# Exploring a minibinder against a Chthonomonas acetyltransferase

The target surface covered here runs from a helix and an adjoining loop, which carry acidic and aromatic side chains, across several strands of mixed polar and nonpolar character. It belongs to the ribosomal-protein-alanine acetyltransferase of Chthonomonas, and the binder is a 76-residue miniprotein. None of these binders has been made or tested, so all structures and binding effects are predictions.

Target sequence: MLTPIVIAPMRACHLDDVMRIDRCCFSTPWERAVFQAELANQASRYLVAKIENRILGFGGETVLLGEAHISILAVSPEWRGKKIGERLLCALLEEALRLKAHCAMLEVRQSNLIAQNLYAKYGFRPVTLRPNYYTDNSEDAIVMRLDAMDAPDYRAHLQQLRNQMPYVTCRTY

Starting binder: RIVRTFLDIDGAIVELEWNPNSKKAAIRVLRPDDDGRLAERLGANPKVELDLSGFPDPVSLAQAIDAARDFVRENL

The two are predicted to dock like this:
């Protein structure tokens, strides 16, 4: 049976799985109370990618004064390469528009060309370099910004990108 | 995990670093404003800790962003 991968709002019931992914992906994961405070904040939007009740990835943003700050996109390692990160990104940008964002900001490893190309496809452009950003190898981060995301031509572009993503399913037993 | 995000305020690009585990936040100027007022305020110190005493515990990312924007605006 093929079951769809769905992007949904993060809820407290997801936090055991979200924290497991966080610990797997990062050396200093968040405690539950931090996630709970973020979920309670009206300026924040946290999303999960799930299949039935299994969480495969998550992302989060804070939108203030028309600026969307995308602070996390994480996909469980065994689920990478299935466009889950792109689906999360697209959904975060749609939520940011609902929150009246006109621009968005993120950072990415200088060596991560796959992610950089994805962000460029969604209209992000490099704005500066942050030296020695990543503590594991002292790698630089590229700071990227999406401008004028509230313009009608960008809204149409985002909708087209969403419509081009195939329905994603996984066999469940 | 420490969260870092970036503010573009009147041409200055400022990094906000937020550590939810230690409940500390700091800013660093990456690209100064045209008048250089932030660099003058910071001197040789690359990071400035933000005063979060007015916020509840735990401090959210949104509150840390608000504090960073207030600091930058007051020093531009």
């Amino acid at each position: 049976m093929l079951t769809p991968i769905v992007i949904a709002p993060m809820r407290a019931c997801h936090l055991d799985d979200v924290m497991r992914i966080d610990r797997c992906c990062f050396s200093t994961p968040w405690e539950r109370a931090v996630f709970q405070a973020e979920l309670a904040n009206q300026a924040s939007r946290y999303l999960v990618a799930k299949i039935e009740n299994r969480i495969l990835g998550f992302g989060g943003e804070t939108v203030l004064l028309g600026e969307a700050h995308i602070s996390i996109l994480a996909v469980s390692p065994e689920w990478r390469g299935k466009k889950i990160g792109e689906r999360l990104l697209c959904a975060l940008l749609e939520e940011a528009l609902r929150l009246k964002a006109h621009c968005a900001m993120l950072e990415v490893r200088q060596s991560n060309l796959i992610a950089q190309n994805l962000y460029a496809k969604y209209g992000f452009r490099p704005v500066t370099l942050r030296p020695n950003y990543y503590t594991d190898n002292s790698e630089d981060a590229i700071v990227m910004r999406l401008d004028a995301m509230d313009a009608p031509d960008y809204r149409a572009h985002l909708q087209q990108l969403r419509n081009q993503m195939p329905y994603v399913t996984c066999r469940t037993y | 995990r420490i969260v870092r995000t970036f503010l573009d305020i009147d041409g200055a690009i400022v990094e906000l670093e937020w550590n939810p585990n230690s409940k500390k936040a700091a800013i660093r100027v990456l690209r100064p404003d045209d008048d250089g007022r932030l660099a003058e305020r910071l001197g040789a110190n690359p990071k400035v800790e933000l005063d979060l005493s007015g916020f509840p515990d735990p401090v959210s990312l949104a509150q840390a962003i608000d504090a960073a924007r207030d600091f930058v605006r007051e020093n531009l």

Each variant adds one mutation to the best design so far and is compared with it.

## R1M

With methionine as its first residue, the binder is expected to be far weaker. The original R1 forms a salt bridge with target D22, lies against F26, W30 and I72, and hydrogen bonds through its backbone to T28 and W30.

The variant cannot be placed on the target with confidence. Methionine keeps a long, flexible chain but has no charge, which suggests that nonpolar contact alone is insufficient here.

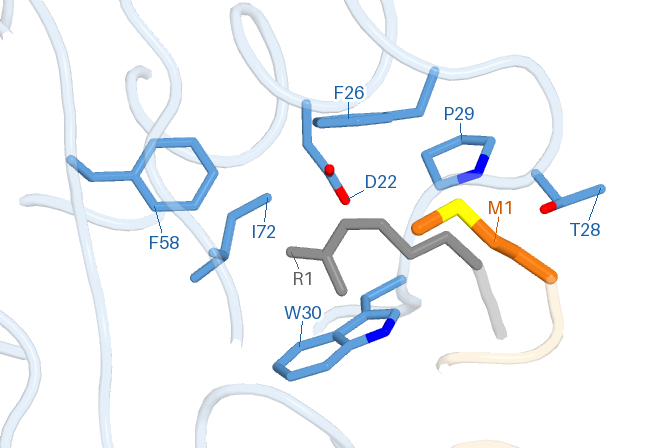
R1M laid onto the earlier pose, with the old side chain in gray, the new one in orange, and target residues including D22, F26 and W30 in blue. Here and below, any dashes link polar atoms that lie close in one sampled model; the text follows the consensus of the predictions, so the two can differ.

## D8R

D8R underperforms by a wide margin in silico. Binder D8, on the first strand, makes a salt bridge with target R145. Arginine would set one positive charge beside another, and that repulsion may be why no reliable binding arrangement emerges.

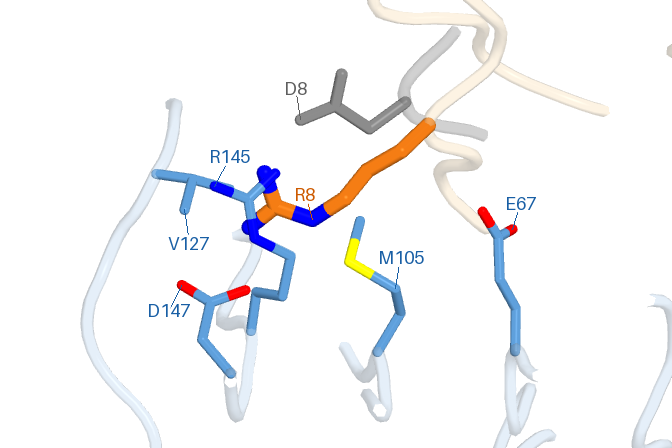
D8R laid onto the earlier pose, near target E67, R145 and D147.

## D8E

Glutamate at the same position outperforms the starting design in silico, and D8E is carried forward. The side chain keeps its negative charge and grows by one carbon, yet it gives up the salt bridge to target R145 and only grazes E67.

Other contacts shift too. Binder R1 now rests against target T28, V3 moves from target W30 to S71, and N21 hydrogen bonds to the backbone of target P29, while binder F6 loses contact with E107 and Y133. The contacts of E8 itself do not explain the gain, which may come from this wider adjustment.

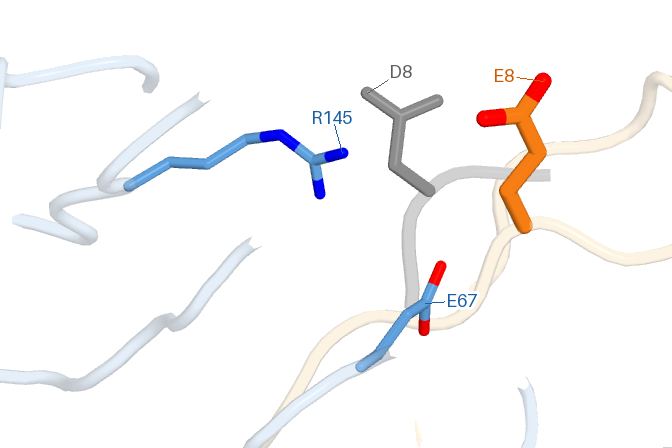
D8E with target E67 and R145.

## E8K

Putting lysine there gives what is expected to be a much weaker binder. E8 has only its glancing contact with target E67 to lose, but the variant has no dependable placement.

Both basic residues tried at this position fare poorly compared with either acid. Charge therefore seems to matter even without a steady salt bridge, perhaps because target R145 is nearby.

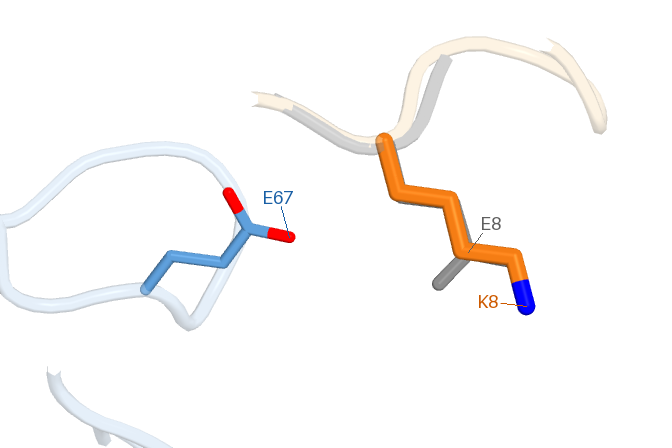
E8K laid onto the earlier pose, beside target E67.

## R1W

In silico, R1W underperforms severely. Tryptophan might seem suited to the target's aromatic F26 and W30, but it cannot replace the arginine's salt bridge to D22, and its rigid rings need a differently shaped space. Either could explain why the prediction finds no convincing complex.

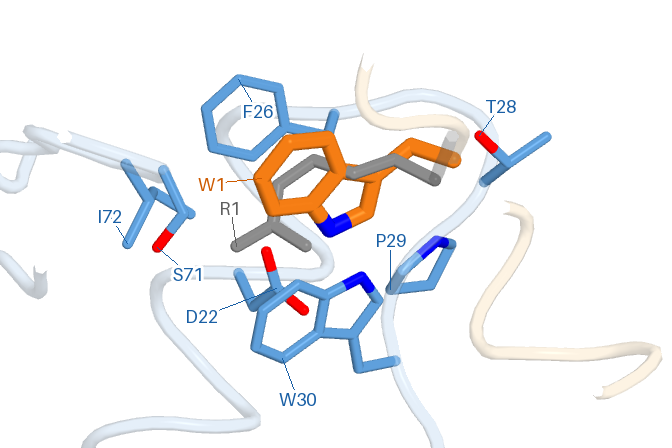
R1W laid onto the earlier pose, among target D22, F26, W30 and I72.

## L61K

The L61K variant is expected to be a far weaker binder. L61, in the binder's second helix, touches target T62 and makes a backbone hydrogen bond to E38.

Lysine could in principle pair with that glutamate, but the variant's position on the target becomes uncertain. A plausible reading is that this spot suits a compact nonpolar group better than a long chain whose charged tip needs water.

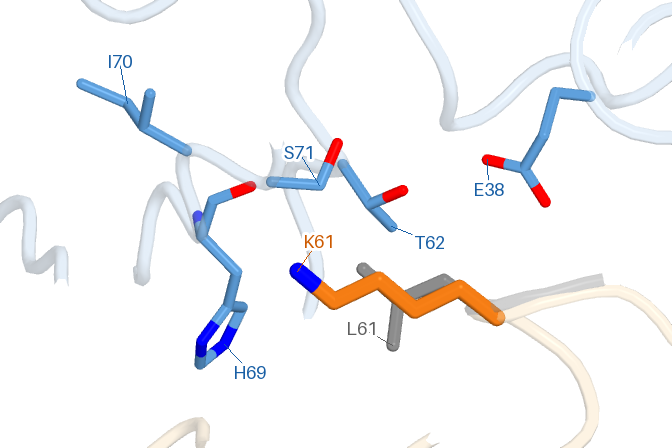
L61K laid onto the earlier pose, near target E38, T62 and H69.

## N21I

N21I underperforms the best design so far in silico. Binder N21 sits in a loop and hydrogen bonds to the backbone of target P29 and E31. Isoleucine's side chain cannot form such bonds, and it keeps no lasting contact with the target.

Binder P58 also lets go of target A33 and V34, and V3 returns from S71 to W30. Binder F6 gains contact with target E107 and R130, apparently too little to offset the lost polar attachment.

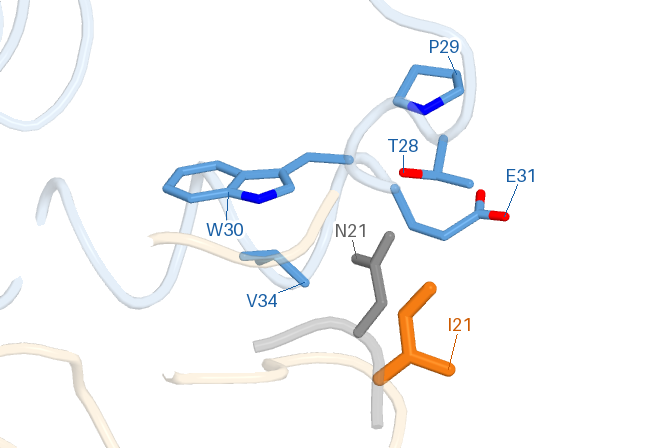
N21I beside the target stretch from T28 to E31 and nearby V34.

## L61W

Tryptophan in place of L61 is expected to make a much weaker binder. The leucine's contacts with target E38 and T62 disappear, and W61 lies against V34 and A37 with the binder in a different orientation.

The large ring system probably does not fit where leucine does. Together with L61K, this points to a need for a nonpolar residue of moderate size.

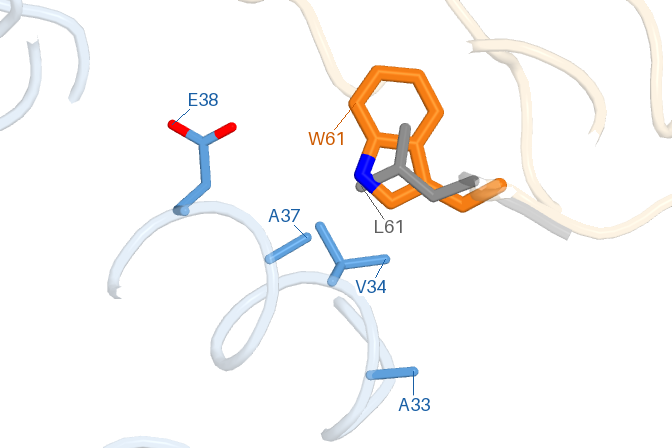
L61W with target A33, V34, A37 and E38, the old binder laid onto the new pose.

## R1K

Although lysine keeps the positive charge, R1K underperforms heavily in silico. No trustworthy arrangement replaces the one in which arginine engages target D22 and the surrounding aromatic residues.

Arginine reaches farther than lysine, and its flat guanidinium group can donate several hydrogen bonds while lying against a ring. The results for methionine, tryptophan and lysine together suggest that this site needs both that shape and that charge.

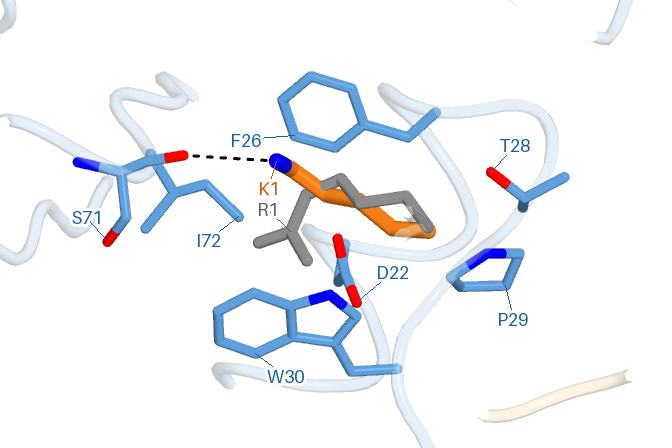
R1K among target D22, F26, T28, W30 and I72.

## W18Y

A weaker binder is expected from W18Y. On the binder's second strand, W18 presses against target W30 and E38, whereas the smaller tyrosine holds no steady contact.

Binder P58 loses target V34, and L61 loses T62. New contacts appear, including a salt bridge from binder E8 to target R145, but they do not rescue the variant. Tryptophan's broad surface seems to matter beyond simply being aromatic.

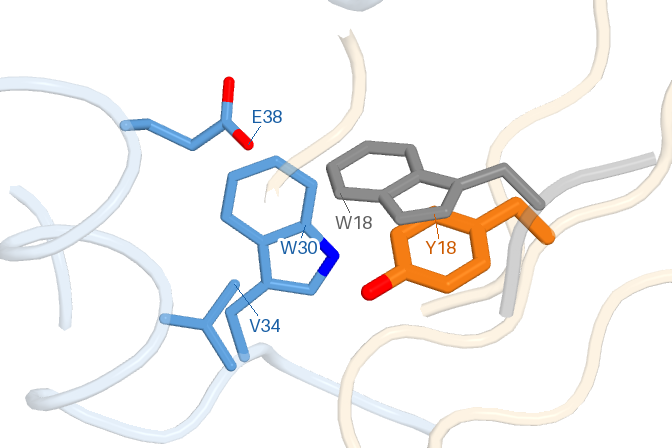
W18Y with target W30, V34 and E38.

## S60T

S60T outperforms the best design so far in silico and takes its place, joining D8E. Binder S60, in the loop just before the second helix, hydrogen bonds to target N41. Threonine keeps that bond and adds a methyl group, and the residue now nestles against target A37.

Farther away, binder R4 gains a backbone hydrogen bond to target E107, and binder R69 forms a salt bridge with E67. The likely benefit is extra nonpolar contact at no cost to the existing hydrogen bond, though the distant changes may contribute.

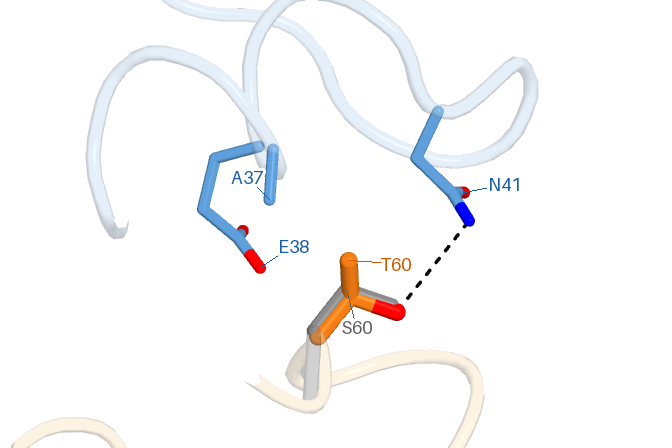
S60T with target A37, E38 and N41.

## N19R

N19R performs about the same in silico and is not kept. Neither asparagine nor arginine at this second-strand position holds a contact with the target, although nearby binder N21 picks up some packing with target E31. Lying between the interface residues W18 and P20 does not, it seems, make a position sensitive.

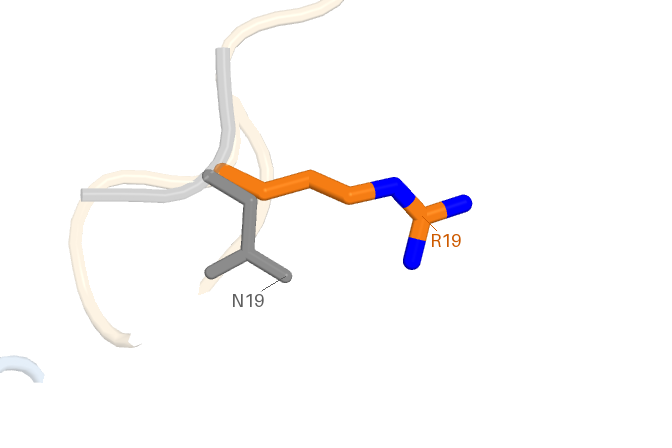
N19R, with no target residue close enough to be drawn.

## W18E

Glutamate at position 18 is expected to give a far weaker binder. It removes the ring that meets target W30 and would bring a negative charge toward target E38, and the complex can no longer be modelled with confidence.

This is a steeper drop than with tyrosine, consistent with charge repulsion adding to the loss of aromatic surface.

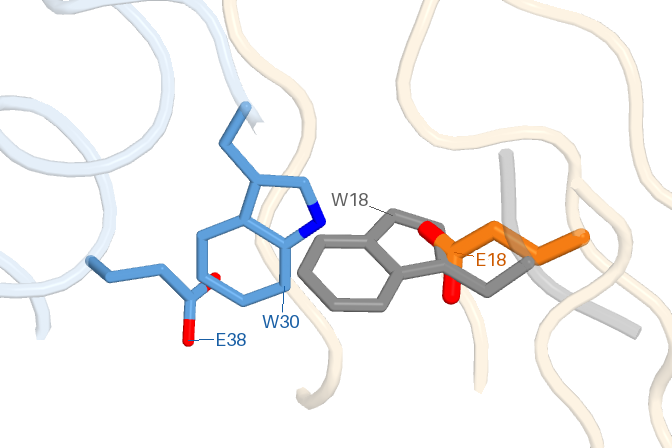
W18E laid onto the earlier pose, near target W30 and E38.

## P20Y

The P20Y variant underperforms drastically in silico. Binder P20 fits against target W30 and V34, and tyrosine keeps both contacts while also reaching E31. However, binder W18 loses target E38, F6 trades T128 for R145, and R4 retains contact with E107 but loses its backbone hydrogen bond.

Touching more of the target does not guarantee a better fit. Tyrosine's bulk may displace its neighbours, or the loop may depend on proline's rigidity.

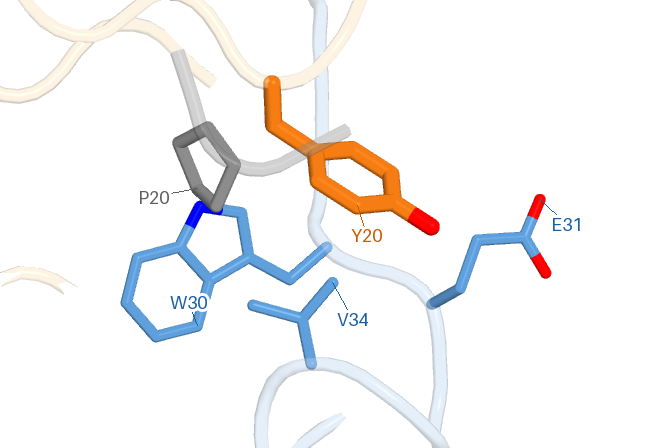
P20Y with target W30, E31 and V34.

## D10N

No real change in binding is expected from D10N, and the best design so far stays as it is. This binder loop residue has no persistent target contact as either aspartate or asparagine, which probably explains why removing its charge matters so little.

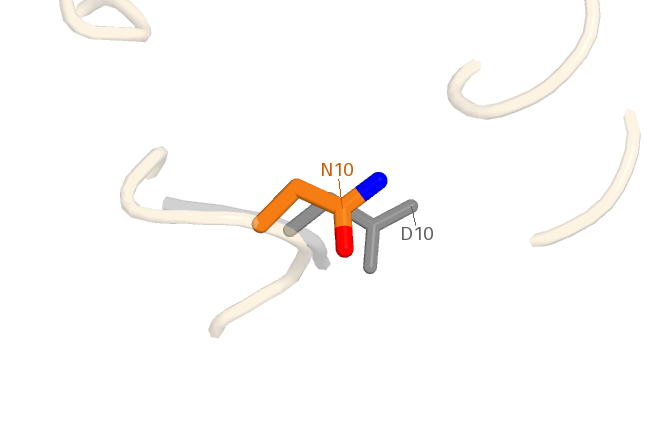
D10N, with no target residue near enough to show.

## I27V

I27V comes out roughly level in silico and is not adopted. The mutation trims one carbon from a residue on the binder's third strand. Neither side chain engages the target steadily, so the interface appears indifferent to it.

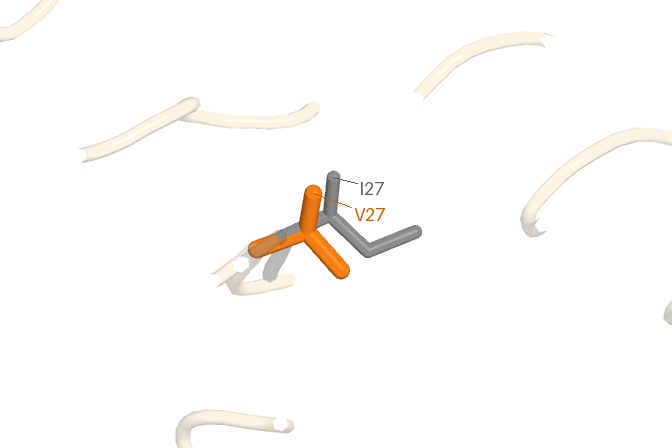
I27V, which has no target residue within drawing range.

## The resulting design and what the target asks of a binder

The best design overall is D8E+S60T, which is expected to be a much stronger binder than the starting design.

Final binder: RIVRTFLEIDGAIVELEWNPNSKKAAIRVLRPDDDGRLAERLGANPKVELDLSGFPDPVTLAQAIDAARDFVRENL

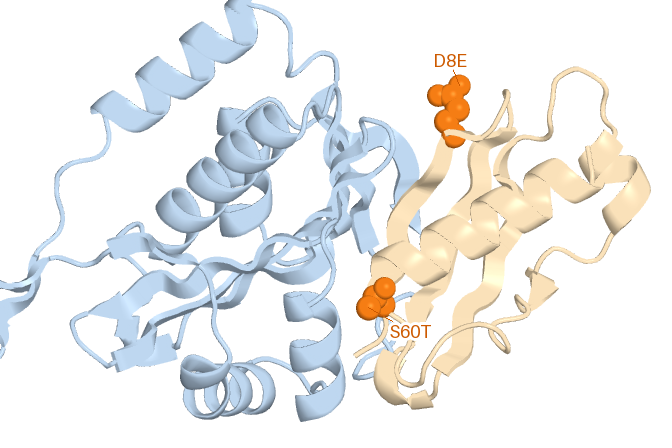
The whole final complex, with the target in pale blue, the binder in pale orange, and the side chains of D8E and S60T as orange spheres.

The predictions favor a binder built around the target's W30 region. They call for arginine at binder position 1, reaching target D22 alongside F26 and W30, and for tryptophan at 18, against target W30 and E38. Compact proline at 20 and hydrogen-bonding asparagine at 21 complete that side.

Along the target's helix, the predictions favor threonine at binder position 60, meeting A37 and N41, and leucine at 61. Position 8 does best with an acid, glutamate more than aspartate. Binder T5, F6, E15, I65 and R69 extend the modelled interface over the target's strands and adjoining loop, but were never varied, so their preferences remain open.

The predictions argue against positive charge at binder positions 8 and 61, a smaller or acidic residue at 18, bulky rings at 20 and 61, a nonpolar residue at 21, and even the conservative swap to lysine at 1. Positions 10, 19 and 27 tolerate the mutations tried, with no clear gain.